The binder, a nanobody, covers a patch of helices and their connecting loop on a bacterial CdiI immunity protein domain-containing protein. All structures and binding outcomes described here come from computed predictions, and none from measurement.

Target sequence: MSKDTILSKIDSVLLYFHNNSEPMAKTIYDKYFKLKSCIENDNLKYNLINGSVRAYLDAFNDWDNPILGTMGELEKNVALMIESNS

Starting binder: QVQLVETGGGLVQAGGSLRLSCAASGNTFSKYDMGWFRQAPGKQRELVAAIFPAGITYYADSVKGRFTISRDNTKGSVYLQMNSLKPEDTAVYYCAANLSDIDSGSTTYWGRGTQVTVSS

Predicted starting complex, target first:
Amino acid sequence: MSKDTILSKIDSVLLYFHNNSEPMAKTIYDKYFKLKSCIENDNLKYNLINGSVRAYLDAFNDWDNPILGTMGELEKNVALMIESNS
Amino acid sequence: QVQLVETGGGLVQAGGSLRLSCAASGNTFSKYDMGWFRQAPGKQRELVAAIFPAGITYYADSVKGRFTISRDNTKGSVYLQMNSLKPEDTAVYYCAANLSDIDSGSTTYWGRGTQVTVSS
Repeated sequence: MSKDTILSKIDSVLLYFHNNSEPMAKTIYDKYFKLKSCIENDNLKYNLINGSVRAYLDAFNDWDNPILGTMGELEKNVALMIESNS
Repeated sequence: QVQLVETGGGLVQAGGSLRLSCAASGNTFSKYDMGWFRQAPGKQRELVAAIFPAGITYYADSVKGRFTISRDNTKGSVYLQMNSLKPEDTAVYYCAANLSDIDSGSTTYWGRGTQVTVSS
């Protein structure tokens, strides 16, 4: 997955959780926002979003939410991006 | 359309193990979110475990550490390895497949279920 595709998918997650006042939704938003900044500044060292799908499902019970597929793809590809930088 | 067939249920003593299998027929299996749900008599159906196309997994707290979900995209199958079974795990177990897209929404397909009975 290209860097541009990763950034585009991060934007989809940020849009989905934008202005959501639920505590876990805010946590997910903040982590994805920081991740985007780290990628844009070539300062990505840790997978900040690891466990996001788990965190969502612990807090919300809609397993069929389309955003979960996007979040899962990002968890995997950000890990791969970090591995390729080491 | 996807058809789902569960196998592997049965009667087992507490502390025992079972492995459930779900064969999916039809479309591109690798794009589906796959899940195992269970429903005990008089209770609501609950999500037990899920596995997403990227390989990310989820487990309900009641089964975490005891159950393992896996998928074989070549065979179009999903599995639930159930260890350290307890009487509280007695339920009908359902395989579920979900295909979702941000633009087109989601569609969930259900299997017919397989009975798991754990005797004390």

On the target, one helix presents V53, R54, L57 and D58, the loop carries W63, D64 and N65, and a second helical stretch runs from P66 to K76. Each candidate is made from the parent, the best design so far, and compared with it. Its substitutions carry forward only if it becomes the new parent.

## Y59F+I102G

Predicted affinity after Y59F+I102G is sharply reduced. In the parent, Y59 of CDR2 forms a backbone hydrogen bond with target R54, while I102 of CDR3 grazes target P66, I67 and T70. The candidate cannot be placed reliably on the target. Phenylalanine removes a hydroxyl and glycine may loosen CDR3, but their effects cannot be separated.

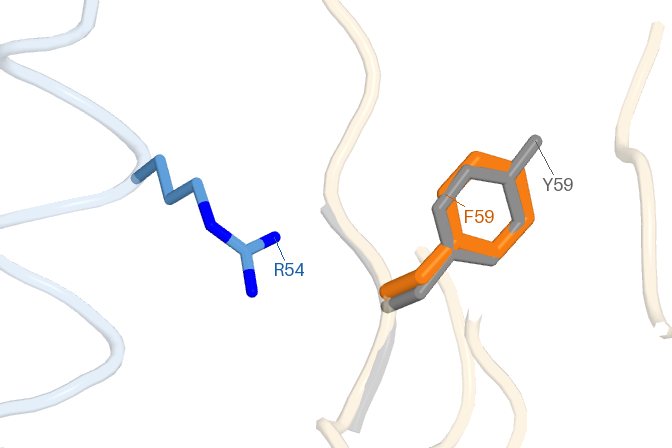
Y59F beside target R54, with the old side chain gray, the new one orange and target residues blue. In every panel, a dashed line is a polar contact in that particular model; the text goes by what most predictions agree on, which may be fewer bonds.

## G35S

In the G35S variant, the modelled bond with the target is much weaker than in the parent. G35 of CDR1 lies at the edge of target W63. No dependable complex emerges with serine, whose small side chain may take up space that the tryptophan or neighbouring binder residues need.

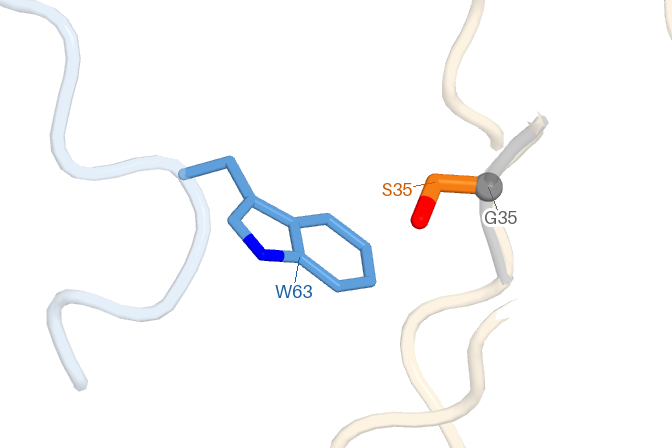
G35S near target W63, laid onto the parent's pose.

## F52I

When introduced into this binder, F52I severely impairs predicted binding. The parent's CDR2 ring rests on a hydrophobic cluster of target V53, L57 and L68. Isoleucine is also hydrophobic, yet leaves the binding mode uncertain, suggesting that a short, branched chain cannot replace a broad, flat ring here.

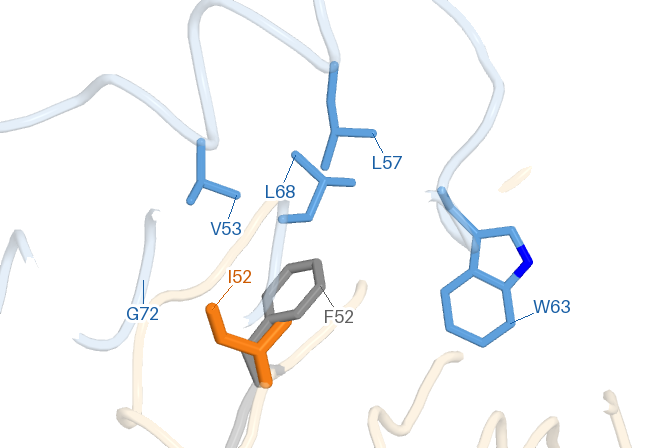
F52I on the parent's pose, with target V53, L57 and L68.

## A54S+I102Y

A54S+I102Y is expected to lower affinity greatly. Binder A54 in CDR2 lightly touches target G72, E73 and K76, as binder I102 does target P66, I67 and T70. The bulky tyrosine may fit poorly beside the helix, but with paired substitutions and no trustworthy complex, the cause stays open.

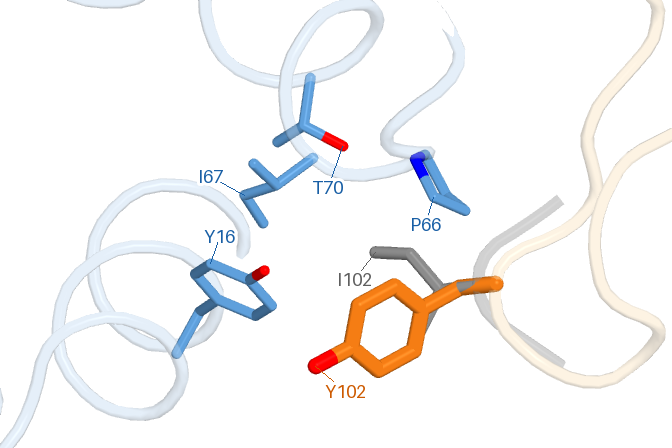
I102Y with target Y16, P66, I67 and T70.

## I102R

Introducing I102R brings a steep decline in computed binding. The light contact with target P66, I67 and T70 gives way to an unresolved interface. Glycine, tyrosine and arginine have all accompanied large losses here, so isoleucine's moderate size and hydrophobicity may suit the site, although only arginine is tested alone.

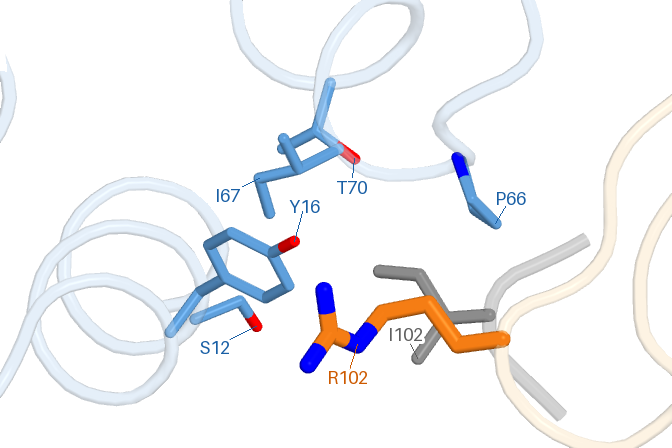
I102R with target S12, Y16, P66, I67 and T70.

## A50T+S100T

Modelled affinity after A50T+S100T is much reduced. In the parent, A50 of CDR2 brushes target W63, and S100 of CDR3 lies against target P66. The candidate has no well-defined placement. Threonine adds a branch close to the backbone and could crowd either site.

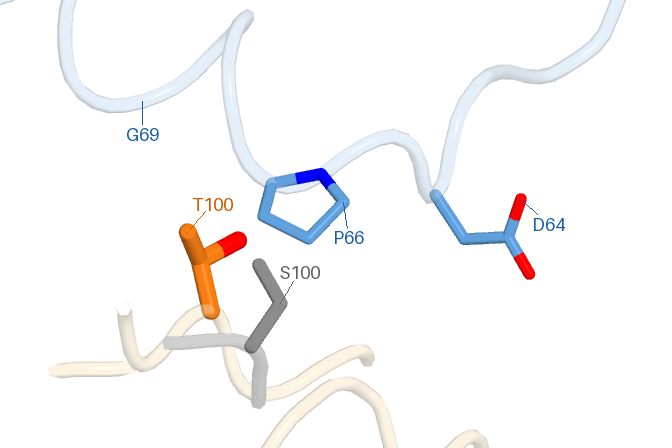
S100T on the parent's pose, near target D64, P66 and G69.

## A54S+T57I

In the A54S+T57I variant, predicted binding is stronger than in the parent. Where binder A54 only skims the helix, S54 sits against target G72, and binder I56 gains contact with target K76. Binder position 57 has no steady contact before or after. The pair may settle CDR2 against the helix, though neither substitution can be credited alone. This candidate becomes the parent.

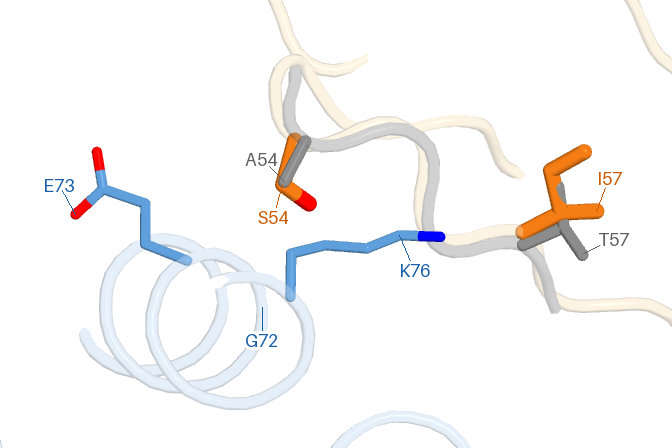
A54S+T57I with target G72, E73 and K76.

## S106W

S106W strongly impairs modelled binding. In the parent, S106 of CDR3 hydrogen-bonds to the backbone of target D64. Tryptophan removes the hydroxyl and adds a large ring, probably a poor match for such a close polar contact, and no reliable complex is found.

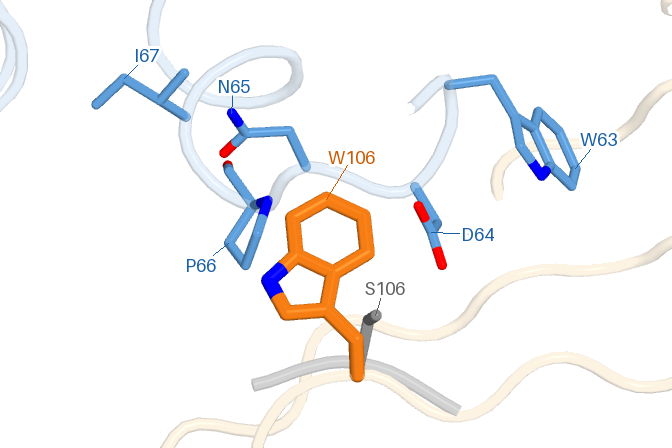
S106W on the parent's pose, beside target W63 to I67.

## D33H+S54P

D33H+S54P is expected to lower affinity. In CDR1, histidine keeps the aspartate's contact with target W63, while proline shifts the contact of binder position 54 from target G72 to E73 and K76. Proline's rigid backbone may distort CDR2, but the histidine could also contribute.

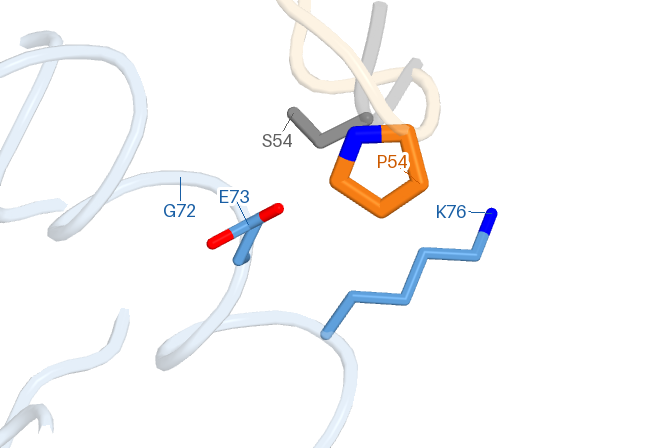
S54P with target G72, E73 and K76.

## S54G+T108L

Introducing S54G+T108L produces a large drop in predicted binding. Glycine removes the side chain beside target G72, and leucine enlarges a CDR3 residue at the fringe of target W63 and D64. The new contacts are uncertain, so added flexibility and added bulk both remain possible causes.

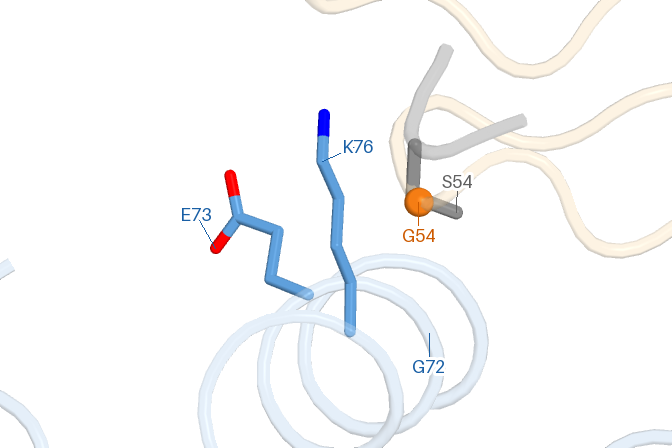
S54G with target G72, E73 and K76.

## D33R

Computed affinity after D33R is improved. Like the aspartate, arginine lies against target W63, but it also hydrogen-bonds to the backbone of target W63 and N65. Its long side chain ends in donors suited to backbone carbonyls, which a carboxylate lacks. This plausibly outweighs the lost contact between binder I56 and target K76. D33R joins the parent.

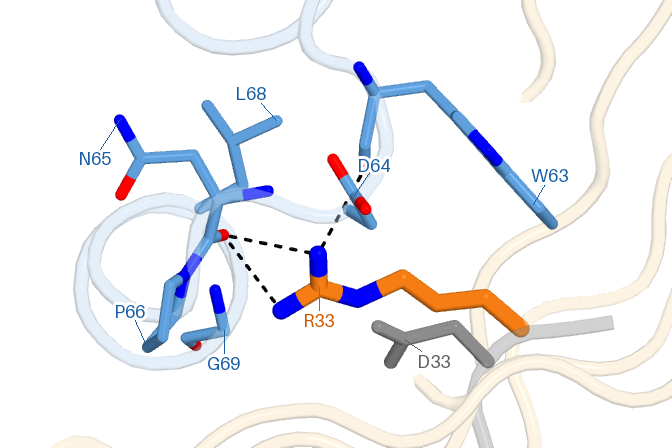
D33R with target W63, D64, N65 and their neighbours.

## G35D+I57S

In the G35D+I57S variant, the predicted bond is far weaker than in the parent. Aspartate brings bulk and charge to the glycine site beside target W63, whereas binder I57 has no steady target contact to lose. The complex is unresolved, but crowding would fit both this result and that of G35S.

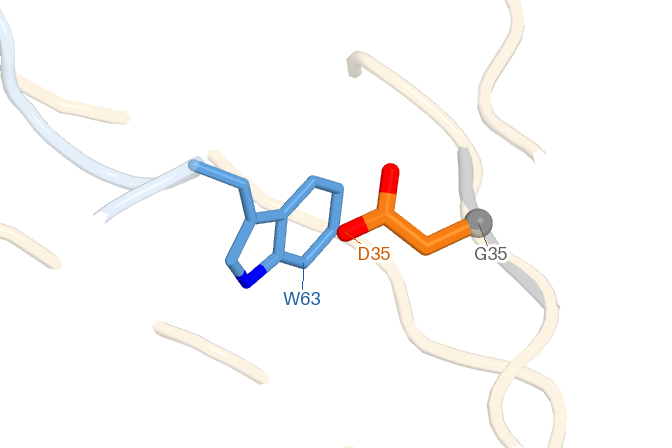
G35D on the parent's pose, beside target W63.

## N98R+T108Y

When introduced together, N98R+T108Y impair predicted binding. Binder R98 retains the asparagine's contacts with target W63 and D64 and adds a hydrogen bond to the D64 backbone. Binder Y108 rests on D64, which threonine only grazes. Elsewhere, binder I56 regains target K76, and binder Y58 hydrogen-bonds to target D58.

Against these gains, binder S100 leaves target P66, and binder S106 loses its bond to target D64. The larger side chains may displace CDR3 from a better arrangement, so new contacts need not mean a better design.

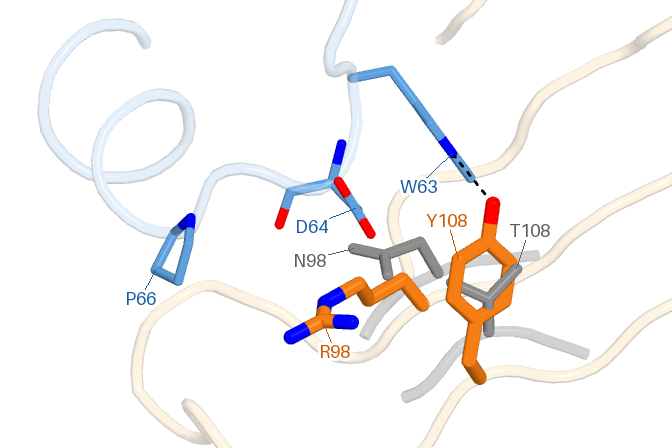
N98R+T108Y with target W63, D64 and P66.

## G35L+Y58N

G35L+Y58N is expected to lower affinity drastically. Leucine again enlarges the glycine site beside target W63, while asparagine removes the CDR2 ring that lies on target L57. Either crowding or lost hydrophobic contact could explain why no credible placement is found.

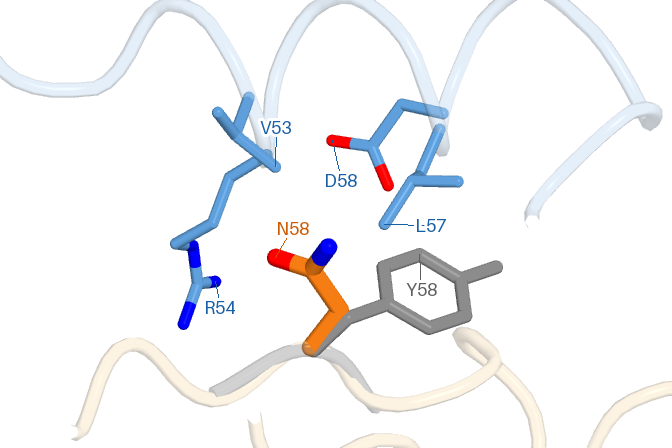
Y58N on the parent's pose, with target V53, R54, L57 and D58.

## F52Y+I57S

Introducing F52Y+I57S gives a decline in modelled binding. Tyrosine preserves the ring's contacts with target V53, L57 and L68 and adds a hydrogen bond to the backbone of target W63. Binder position 57 still makes no steady contact. These contacts do not explain the loss.

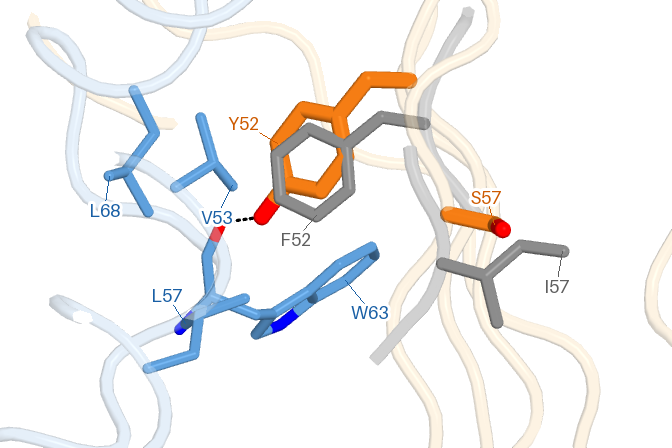
F52Y+I57S with target V53, L57, W63 and L68.

## T28N+K31S

Predicted affinity after T28N+K31S is greatly improved. Neither CDR1 position steadily touches the target before or after, yet binder Y58 gains a hydrogen bond to target D58. The effect is presumably indirect, perhaps through loop shape or the removal of a positive charge. The same bond appears with N98R+T108Y, so it does not guarantee a gain. Both substitutions pass into the parent.

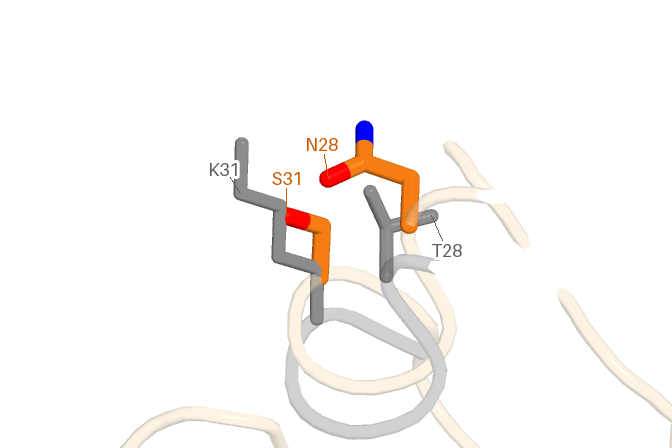
T28N+K31S, with no target residue near enough to be drawn.

## R33N+S54A

In the R33N+S54A variant, predicted recognition of the target is much poorer. Asparagine still touches target W63 but loses arginine's hydrogen bonds to the backbone of target W63 and N65, probably because it is too short. At binder position 54, serine and alanine alike now only skim target G72, E73 and K76. The contacts point to R33N, although it is not tested alone.

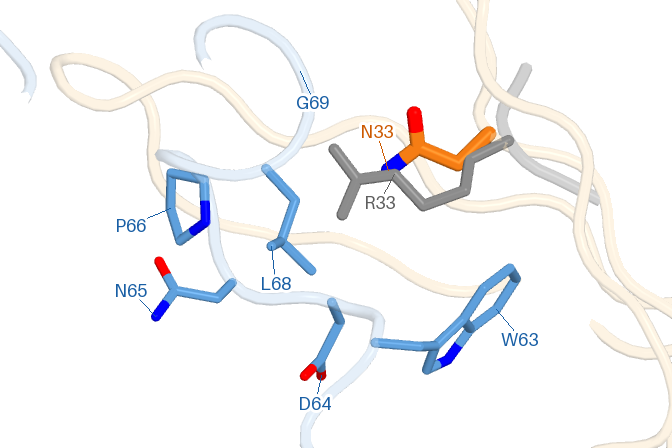
R33N with target W63, D64, N65 and their neighbours.

## I56V

I56V severely impairs computed binding. In this parent, I56 of CDR2 spans target V53, G72, E75 and K76. Valine retains only V53, and the bond from binder Y58 to target D58 also disappears. Isoleucine's extra carbon appears to provide the reach needed to bridge the helices.

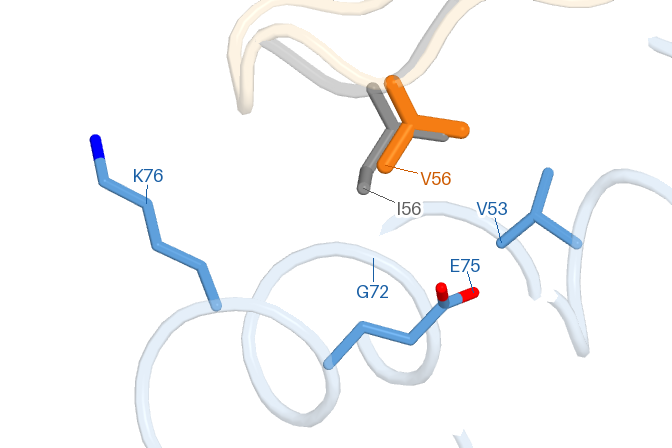
I56V with target V53, G72, E75 and K76.

## F52K+S54I

F52K+S54I is expected to lower affinity sharply. Lysine replaces the ring on target V53, L57 and L68 with a flexible, charged chain, and isoleucine adds bulk near target G72, E73 and K76. No convincing complex results. Loss of the ring is a likely contributor, as with F52I, though S54I may share the cost.

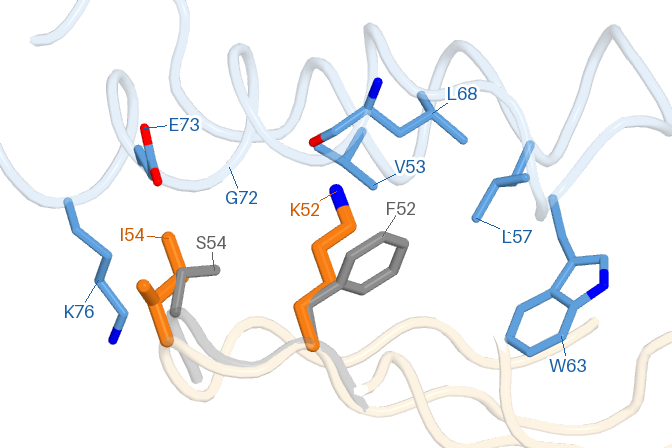
F52K+S54I on the parent's pose, with target V53, L57, L68, G72, E73 and K76.

## The final design and its interface

The best design overall carries T28N+K31S+D33R+A54S+T57I. It is predicted to bind far better than the starting binder, and its interface is modelled with confidence.

Final binder: QVQLVETGGGLVQAGGSLRLSCAASGNNFSSYRMGWFRQAPGKQRELVAAIFPSGIIYYADSVKGRFTISRDNTKGSVYLQMNSLKPEDTAVYYCAANLSDIDSGSTTYWGRGTQVTVSS

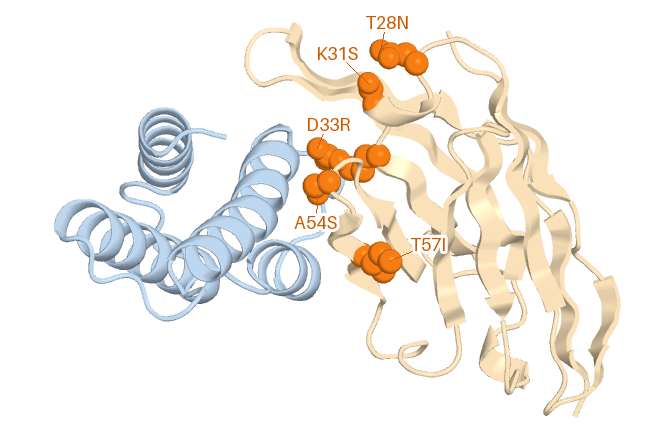
The final complex, with the target pale blue, the binder pale orange and side chains that differ from the start as orange spheres.

At the target loop, the predictions favor surrounding W63 with binder R33, F37, A50, A96 and N98. Binder position 33 does best with a long hydrogen-bond donor that reaches the target backbone, and position 35 with glycine. In CDR3, small serines at 100 and 106 suit target P66 and D64, and I102 is best retained.

On the helices, the predictions favor a phenyl ring at binder position 52 over target V53, L57 and L68, and the full reach of isoleucine at position 56. Binder Y58 supplies a ring against target R54 and L57 and a hydrogen bond to D58, while the acidic binder D61 forms a salt bridge with target R54. Binder N28 with S31, and S54 with I57, are supported as pairs, despite little direct contact.

The predictions disfavor added bulk beside the target loop, loss of the aromatic rings on the hydrophobic patch, and shorter side chains at binder positions 33 and 56.